Client: The target is a GIY-YIG catalytic domain-containing protein from Actinomycetes.

Target sequence: MEATALVTPDRLWSAQEVLVRPSPVPAAAGVYGWHFKQSPHPDLDAGRLLYVGIAPRYMANRTSTQNLRKRVRNHYRGNAASSTLRLTLGCLLGLELRRVGNGQKMTFGKAGEATLSQWMADNARVCWIEQNEPWTLESRLISPLDLPLNLAQNRHNAFHGRLEELRAGARQRAKELPISS

Starting minibinder: MDFKDLMELFGFDSIKELDRLLKEDPVPLLAYLKKELKKQGLFSDEEIDSIIQDFLKSFAEEFYKENQ

Computed backbone of the complex, before any changes:
């Protein structure tokens, strides 16, 4: 089964293992999966595949330089504005989403993003499949797999409504708070 | 939004890459940008349009700097 490498991978990799030079994550197109040693939410199980993403994401960009290595690094080291996975995890973990800069950018702030990065270093584990056209594999994976942290193409998941409500609530609270400096 | 964060969110590594995609066919590119912002679930359609306008303005400014 194409998804076996993500659901029951031979190896899961920590931030410490993948953020080194040279990274074991290939500089290639593919699909990546995320497991968590501790659950980010009491209604979600630890130790299983919860989220899938792809690189590159733009199908028409035939010469894209986005790859598994770059995308995985951004999920571990970026912020909620640049990573939907980070946005989702931070909201589940109860971090406060804030408007920053001119008020259109939303992150957990410097301290919140640092807390999330440490939590992911401790708990988030990644695996992958190399694939030249990952959007086709992503579509086939999301429908049959229980991927509670994915929103797109995932309306059938039991957690979908809760995740939508959680992010909408975080957005509303961020809009009500003063812009963070 | 921060231009750098949007480039990362959209999955573009360089100004040159974005320039090429805009010159090849802007219609599917703009649709893709809207789709990626909608995935975040943080913005209304009007806010998304404003973010994209600001992003393209920032792109033009960055492109000008690189060609000075």

All structures and binding effects here are model predictions, so experiments might show something different.

The first step changes the binder's L to Q at position 21 and Y to V at position 32. What happens?

Consultant: The variant is a poorer predicted binder. Originally, L21 in helix 2 rests against target Y58 and N61, and Y32 in helix 3 against target R57 and Y58. The variant cannot be placed reliably on the target. Losing nonpolar surface beside that target loop may be responsible, but the mutations cannot be judged separately. The starting design remains the running best.

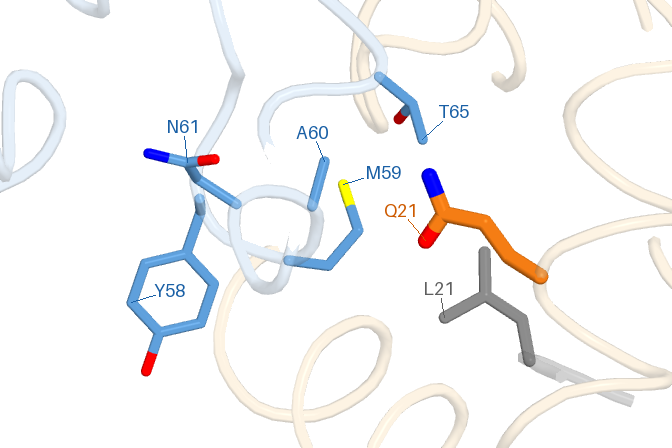
L to Q at position 21, with the old side chain gray, the new one orange, and target residues, including Y58 and N61, blue. Here and below, any dashes link polar atoms that lie close in one sampled model; the description keeps to bonds found in a majority of the models.

Client: What about L to Y at position 29 with Q to Y at position 40?

Consultant: They are expected to hurt, and both are dropped. Binder L29 touches target Y58 and hydrogen bonds to it through the backbone, while binder Q40 hydrogen bonds to target A80, A81 and R167. The tyrosines may be too bulky for this face of helix 3, though no dependable bound structure shows it.

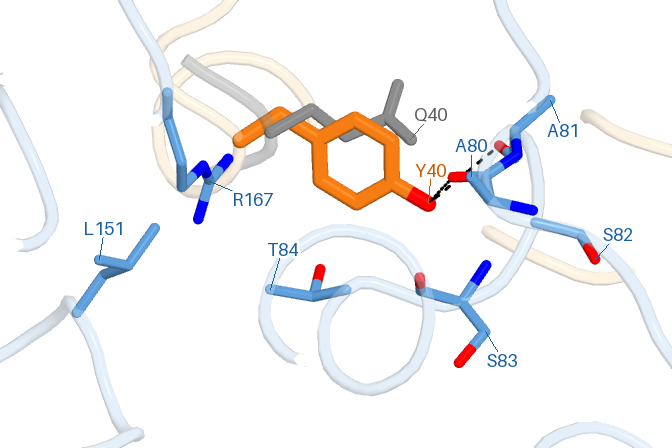
Q to Y at position 40, beside target A80, A81 and R167.

Client: And E to L at position 36?

Consultant: That gives a poorer predicted binder, so the glutamate stays. From helix 3, E36 forms a salt bridge with target R57. Leucine cannot pair with that positive charge, which probably explains why the variant finds no convincing placement.

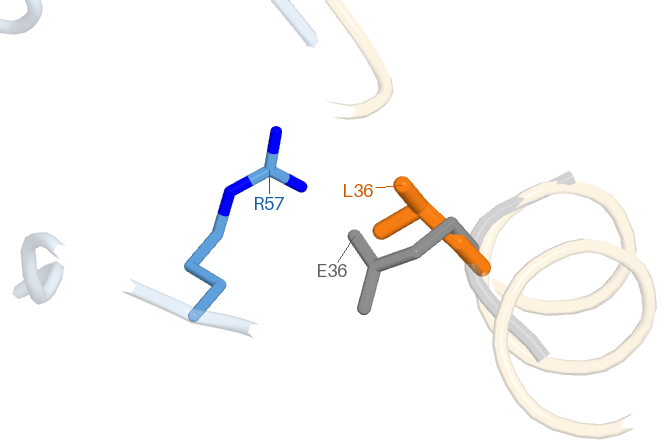
E to L at position 36, laid onto the earlier design's pose beside target R57.

Client: How do P to G at position 28 and K to F at position 39 fare?

Consultant: Together they are expected to help, and the variant becomes the running best. In helix 3, P28 only grazes target Y58, whereas G28 makes a backbone hydrogen bond to it. Binder F39 lies against target A152 as the lysine does, but loses a backbone hydrogen bond to target R167. Some polar links to target R57, N61 and R71 also go. A nonpolar ring may suit the alanine better, though either mutation could account for the gain.

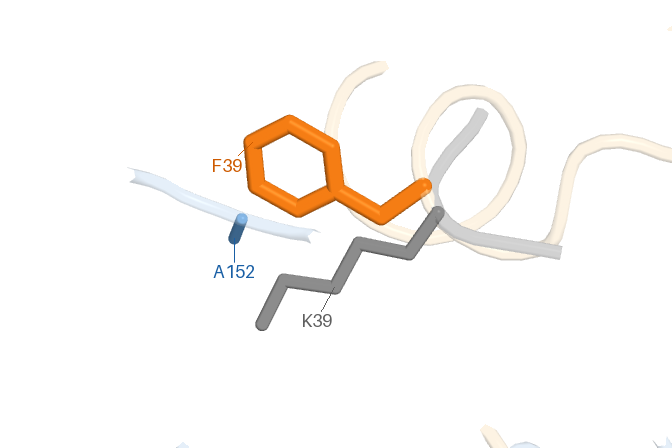
K to F at position 39, next to target A152.

Client: What does Q to M at position 40 do?

Consultant: It makes a far better predicted binder and is carried forward. Going into this step, binder Q40 hydrogen bonds to target T84. Methionine instead nestles against target A81 and L87, keeping the backbone hydrogen bond to target R167. This patch seems to prefer a flexible, nonpolar side chain.

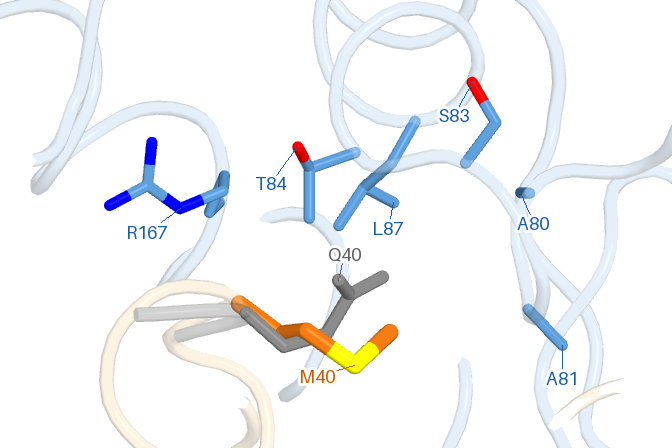
Q to M at position 40, among target A81, T84, L87 and R167.

Client: Next is F to A at position 39. What is the result?

Consultant: It is expected to hurt, so F39 is retained. Alanine loses the contact with target A152 and merely brushes target L151 and R167. Packing elsewhere goes too, including binder M40 against target A81. The larger side chain probably helps seat this end of helix 3.

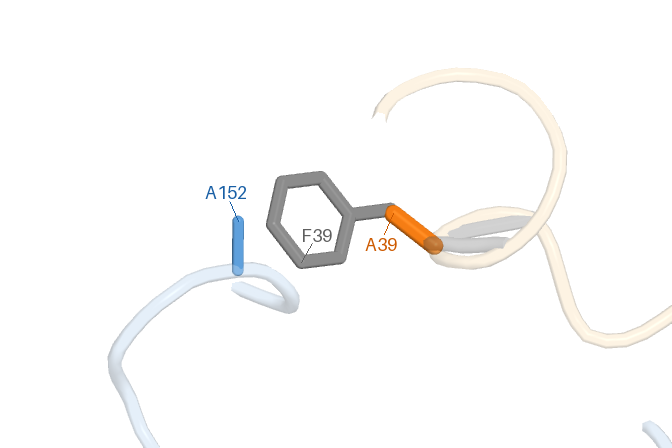
F to A at position 39, with target A152.

Client: How about E to K at position 17 with Y to F at position 32?

Consultant: The result is a far poorer predicted binder, and neither is kept. In helix 2, E17 hydrogen bonds to target N61 and S64; lysine shifts to target T63, and binder R20 loses its own bond there. Either ring at position 32 touches target Y58. The charge reversal looks the likelier cause, although this step does not isolate it.

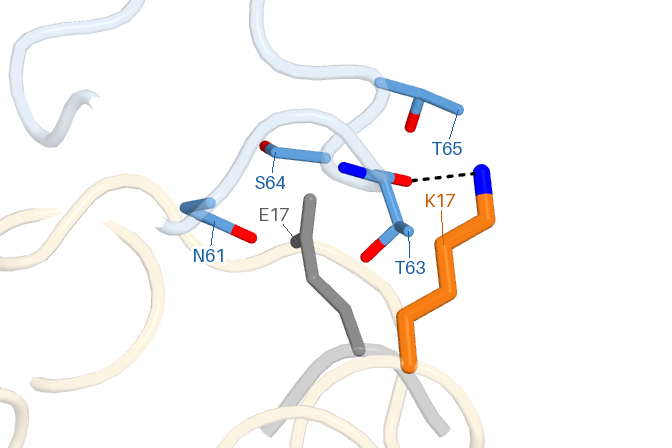
E to K at position 17, near target N61, T63 and S64.

Client: What comes of F to Y at position 43?

Consultant: This mutation is expected to help, and it joins the running best. In the binder loop after helix 3, F43 scarcely reaches target Q104 and R171. Tyrosine hydrogen bonds to the backbone of Q104, so its added hydroxyl plausibly turns a loose contact into an anchor.

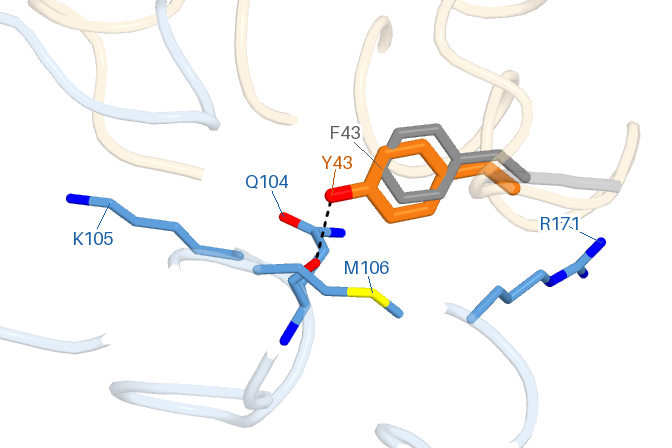
F to Y at position 43, beside target Q104 and R171.

Client: And F to L at position 10 with Y to Q at position 43?

Consultant: They are expected to hurt badly and are discarded. Beforehand, F10 in helix 1 skims target R57, and binder Y43 bonds to target Q104. Afterwards, the binder's position is uncertain. Glutamine may lack tyrosine's reach and rigidity, but the mutation at position 10 could also contribute.

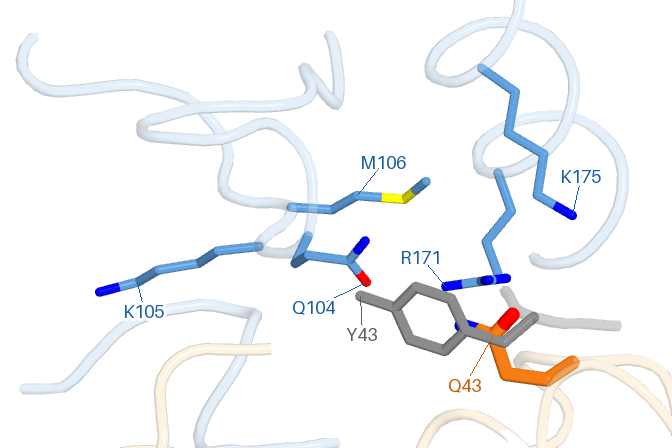
Y to Q at position 43, near target Q104, M106 and R171.

Client: What about D to N at position 25?

Consultant: Predicted binding is about the same, and the running best stands. Neither residue in this binder loop holds a lasting contact with the target, which may be why removing the charge matters little.

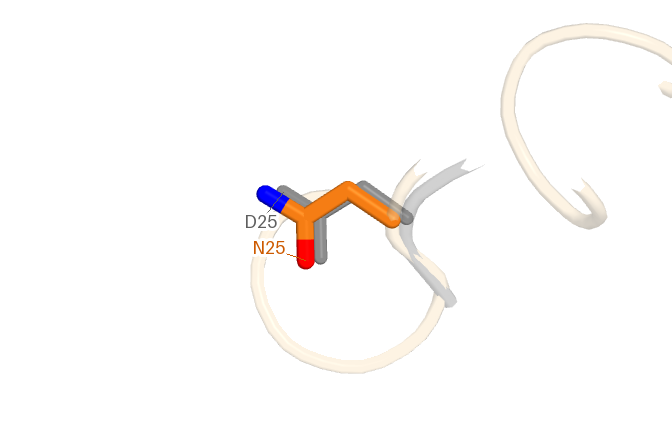
D to N at position 25, with no target residue close enough to draw.

Client: This step pairs E to D at position 8 with D to M at position 19. How does it compare?

Consultant: The prediction is essentially level, so neither is adopted. In helix 1, the shorter D8 preserves the backbone hydrogen bond to target R71 and the contact with target N74. Binder position 19 engages nothing on the target consistently, before or after.

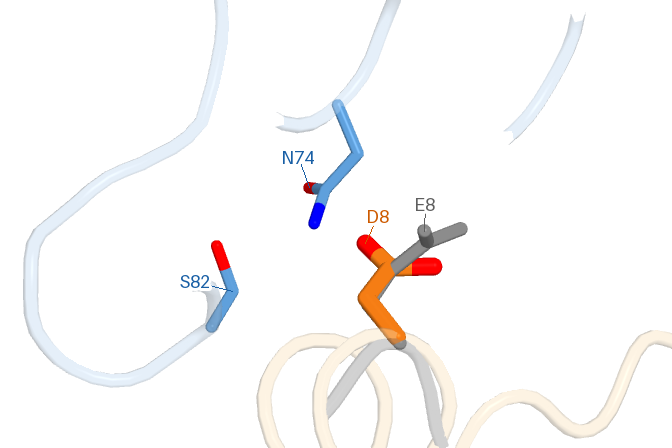
E to D at position 8, beside target N74 and S82.

Client: What happens with L to A at position 21?

Consultant: It is expected to make little difference, and leucine stays. Alanine still touches target Y58 but no longer target N61, and binder G28 loses its hydrogen bond to Y58. Those lost contacts appear dispensable here.

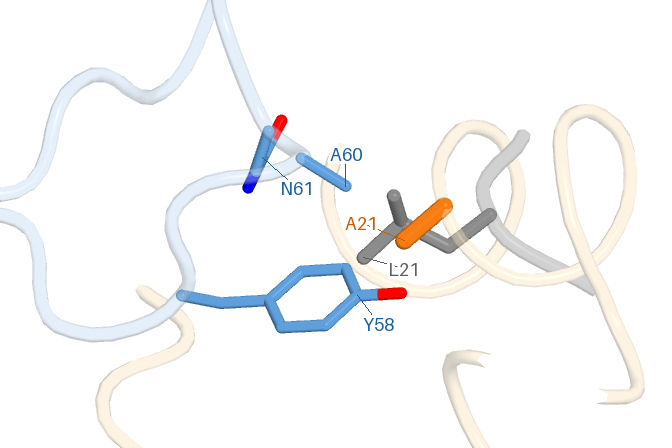
L to A at position 21, with target Y58, A60 and N61.

Client: And E to D at position 8 combined with Y to F at position 32?

Consultant: That is a comparable predicted binder, leaving the running best unchanged. Binder D8 keeps the glutamate's contacts, and binder F32 lies against target R57 as well as Y58. The hydroxyl at position 32 seems unnecessary, which points further toward binder K17 as the cause of the large loss when it accompanies F32.

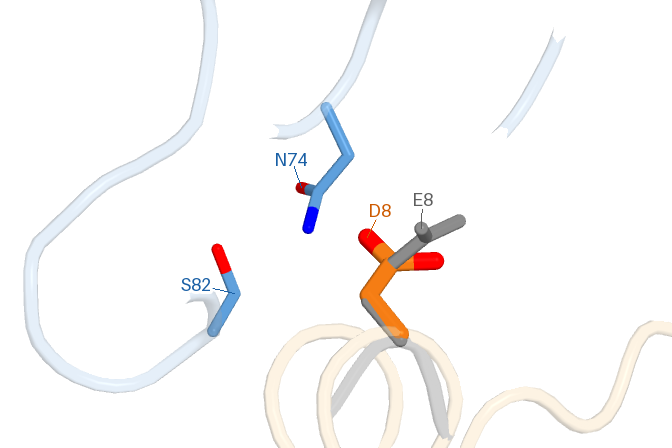
E to D at position 8, shown with target N74 and S82.

Client: How do K to R at position 34 and F to Y at position 63 turn out?

Consultant: Predicted binding hardly moves, and neither is carried forward. These are conservative swaps in helices 3 and 4, where neither the old nor the new side chains stay in touch with the target.

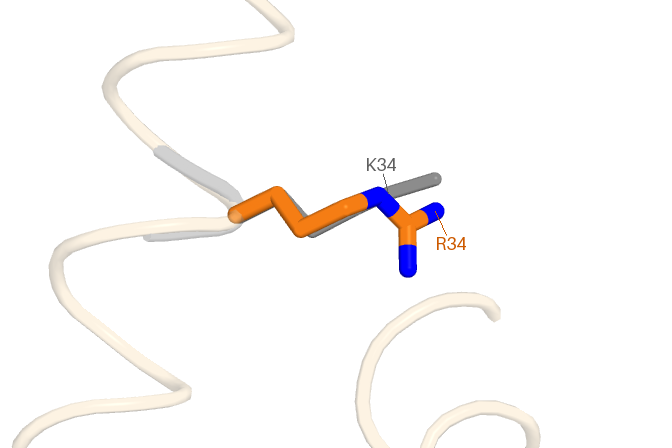
K to R at position 34, with no target residue near enough to show.

Client: What about F to L at position 10 with L to I at position 21?

Consultant: This pair yields a poorer predicted binder and is set aside. Binder L10 still grazes target R57, and binder I21 still meets target Y58 and N61. Elsewhere, packing on target K70 and R171 is lost, while a salt bridge to target R71 returns. The contacts offer no clear explanation. Both variants carrying L10 fare worse, making it a suspect, though it never appears alone.

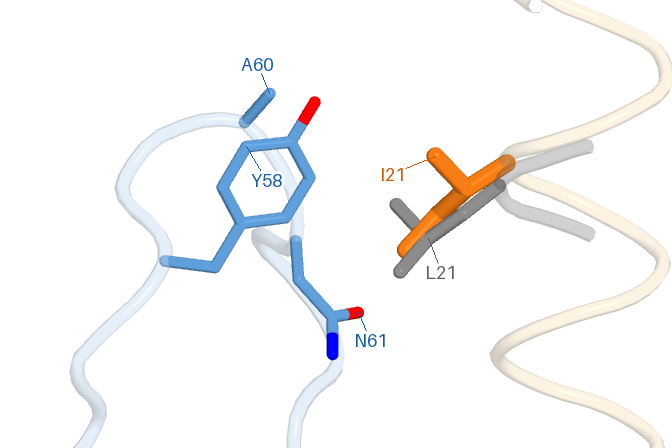
L to I at position 21, beside target Y58, A60 and N61.

Client: And E to D at position 8 with Y to K at position 64?

Consultant: The expected effect is neutral, so the running best holds. Binder D8 again maintains the contacts with target R71 and N74, and position 64 in helix 4 has no stable target partner as either residue.

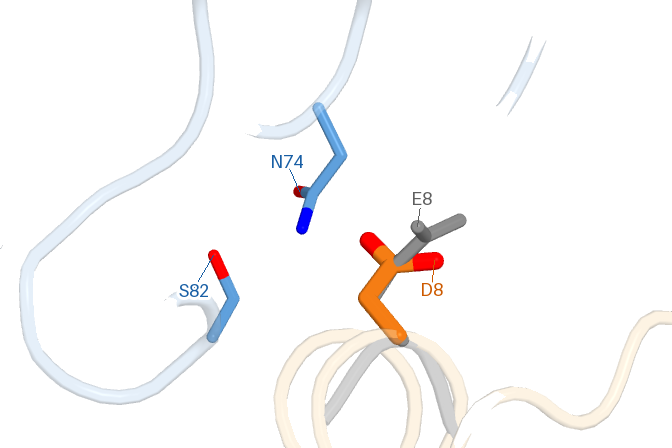
E to D at position 8, near target N74 and S82.

Client: What follows from L to W at position 42 and I to F at position 51?

Consultant: They make a much poorer predicted binder, and both are rejected. Binder loop residue L42 fits among target L87, L97, M106 and R171. Tryptophan reaches target R167 but loses M106 and the backbone hydrogen bond to R171. In helix 4, I51 rests on target Q104, which F51 only skims, and binder M1 lets go of target Q104 and K105. Extra bulk at either position may unseat this region.

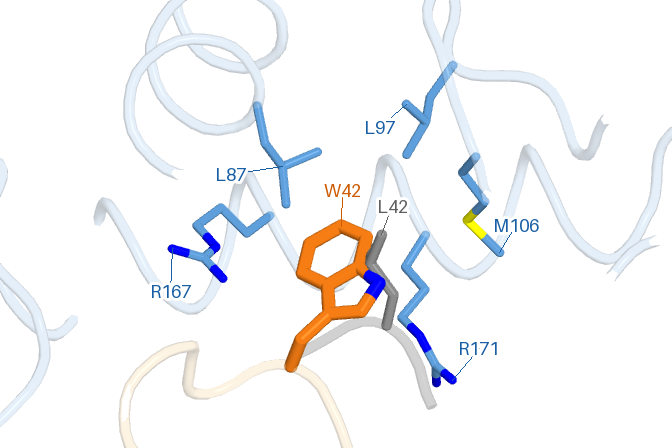
L to W at position 42, among target L87, L97, M106, R167 and R171.

Client: Which design is best overall?

Consultant: The one combining P to G at position 28, K to F at position 39, Q to M at position 40 and F to Y at position 43. It is a far better predicted binder than the start, with a confidently modelled interface.

Final sequence: MDFKDLMELFGFDSIKELDRLLKEDPVGLLAYLKKELKFMGLYSDEEIDSIIQDFLKSFAEEFYKENQ

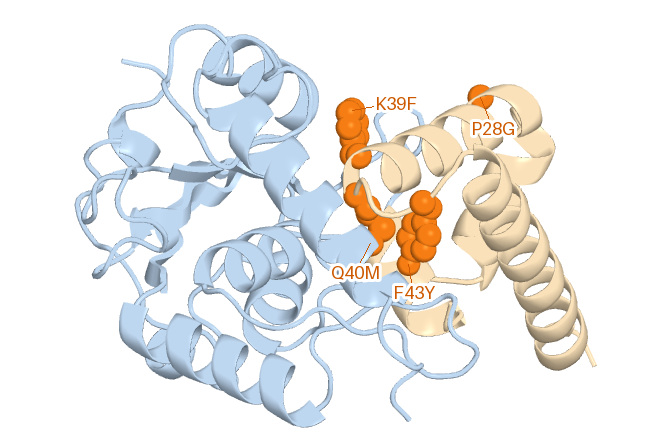
The final complex, with the target pale blue, the binder pale orange, and side chains that differ from the start as orange spheres.

Client: So what does this target want from a binder?

Consultant: The predictions favor well-fitted nonpolar side chains around the end of helix 3: F39 on target A152, M40 on target A81 and L87, and L42 among target L87, L97 and M106. They also favor binder Y43 bonding to the backbone of target Q104, and binder E36 pairing with target R57. Single mutations support the choices at positions 36, 39, 40 and 43.

Less directly, they favor an aromatic ring at binder position 32 against target Y58, and glutamate at position 17 beside target N61 and S64. Binder D2, D5, D13 and E47 meet positive target side chains, though no step tests them. Binder position 8 tolerates aspartate, and position 21 alanine.

The predictions argue against shrinking position 39 to alanine or replacing the acid at 36 with leucine. From paired mutations only, they also discourage lysine at 17, leucine at 10, giving up the rings at 32 or 43, and adding bulky aromatics at 29, 40, 42 or 51.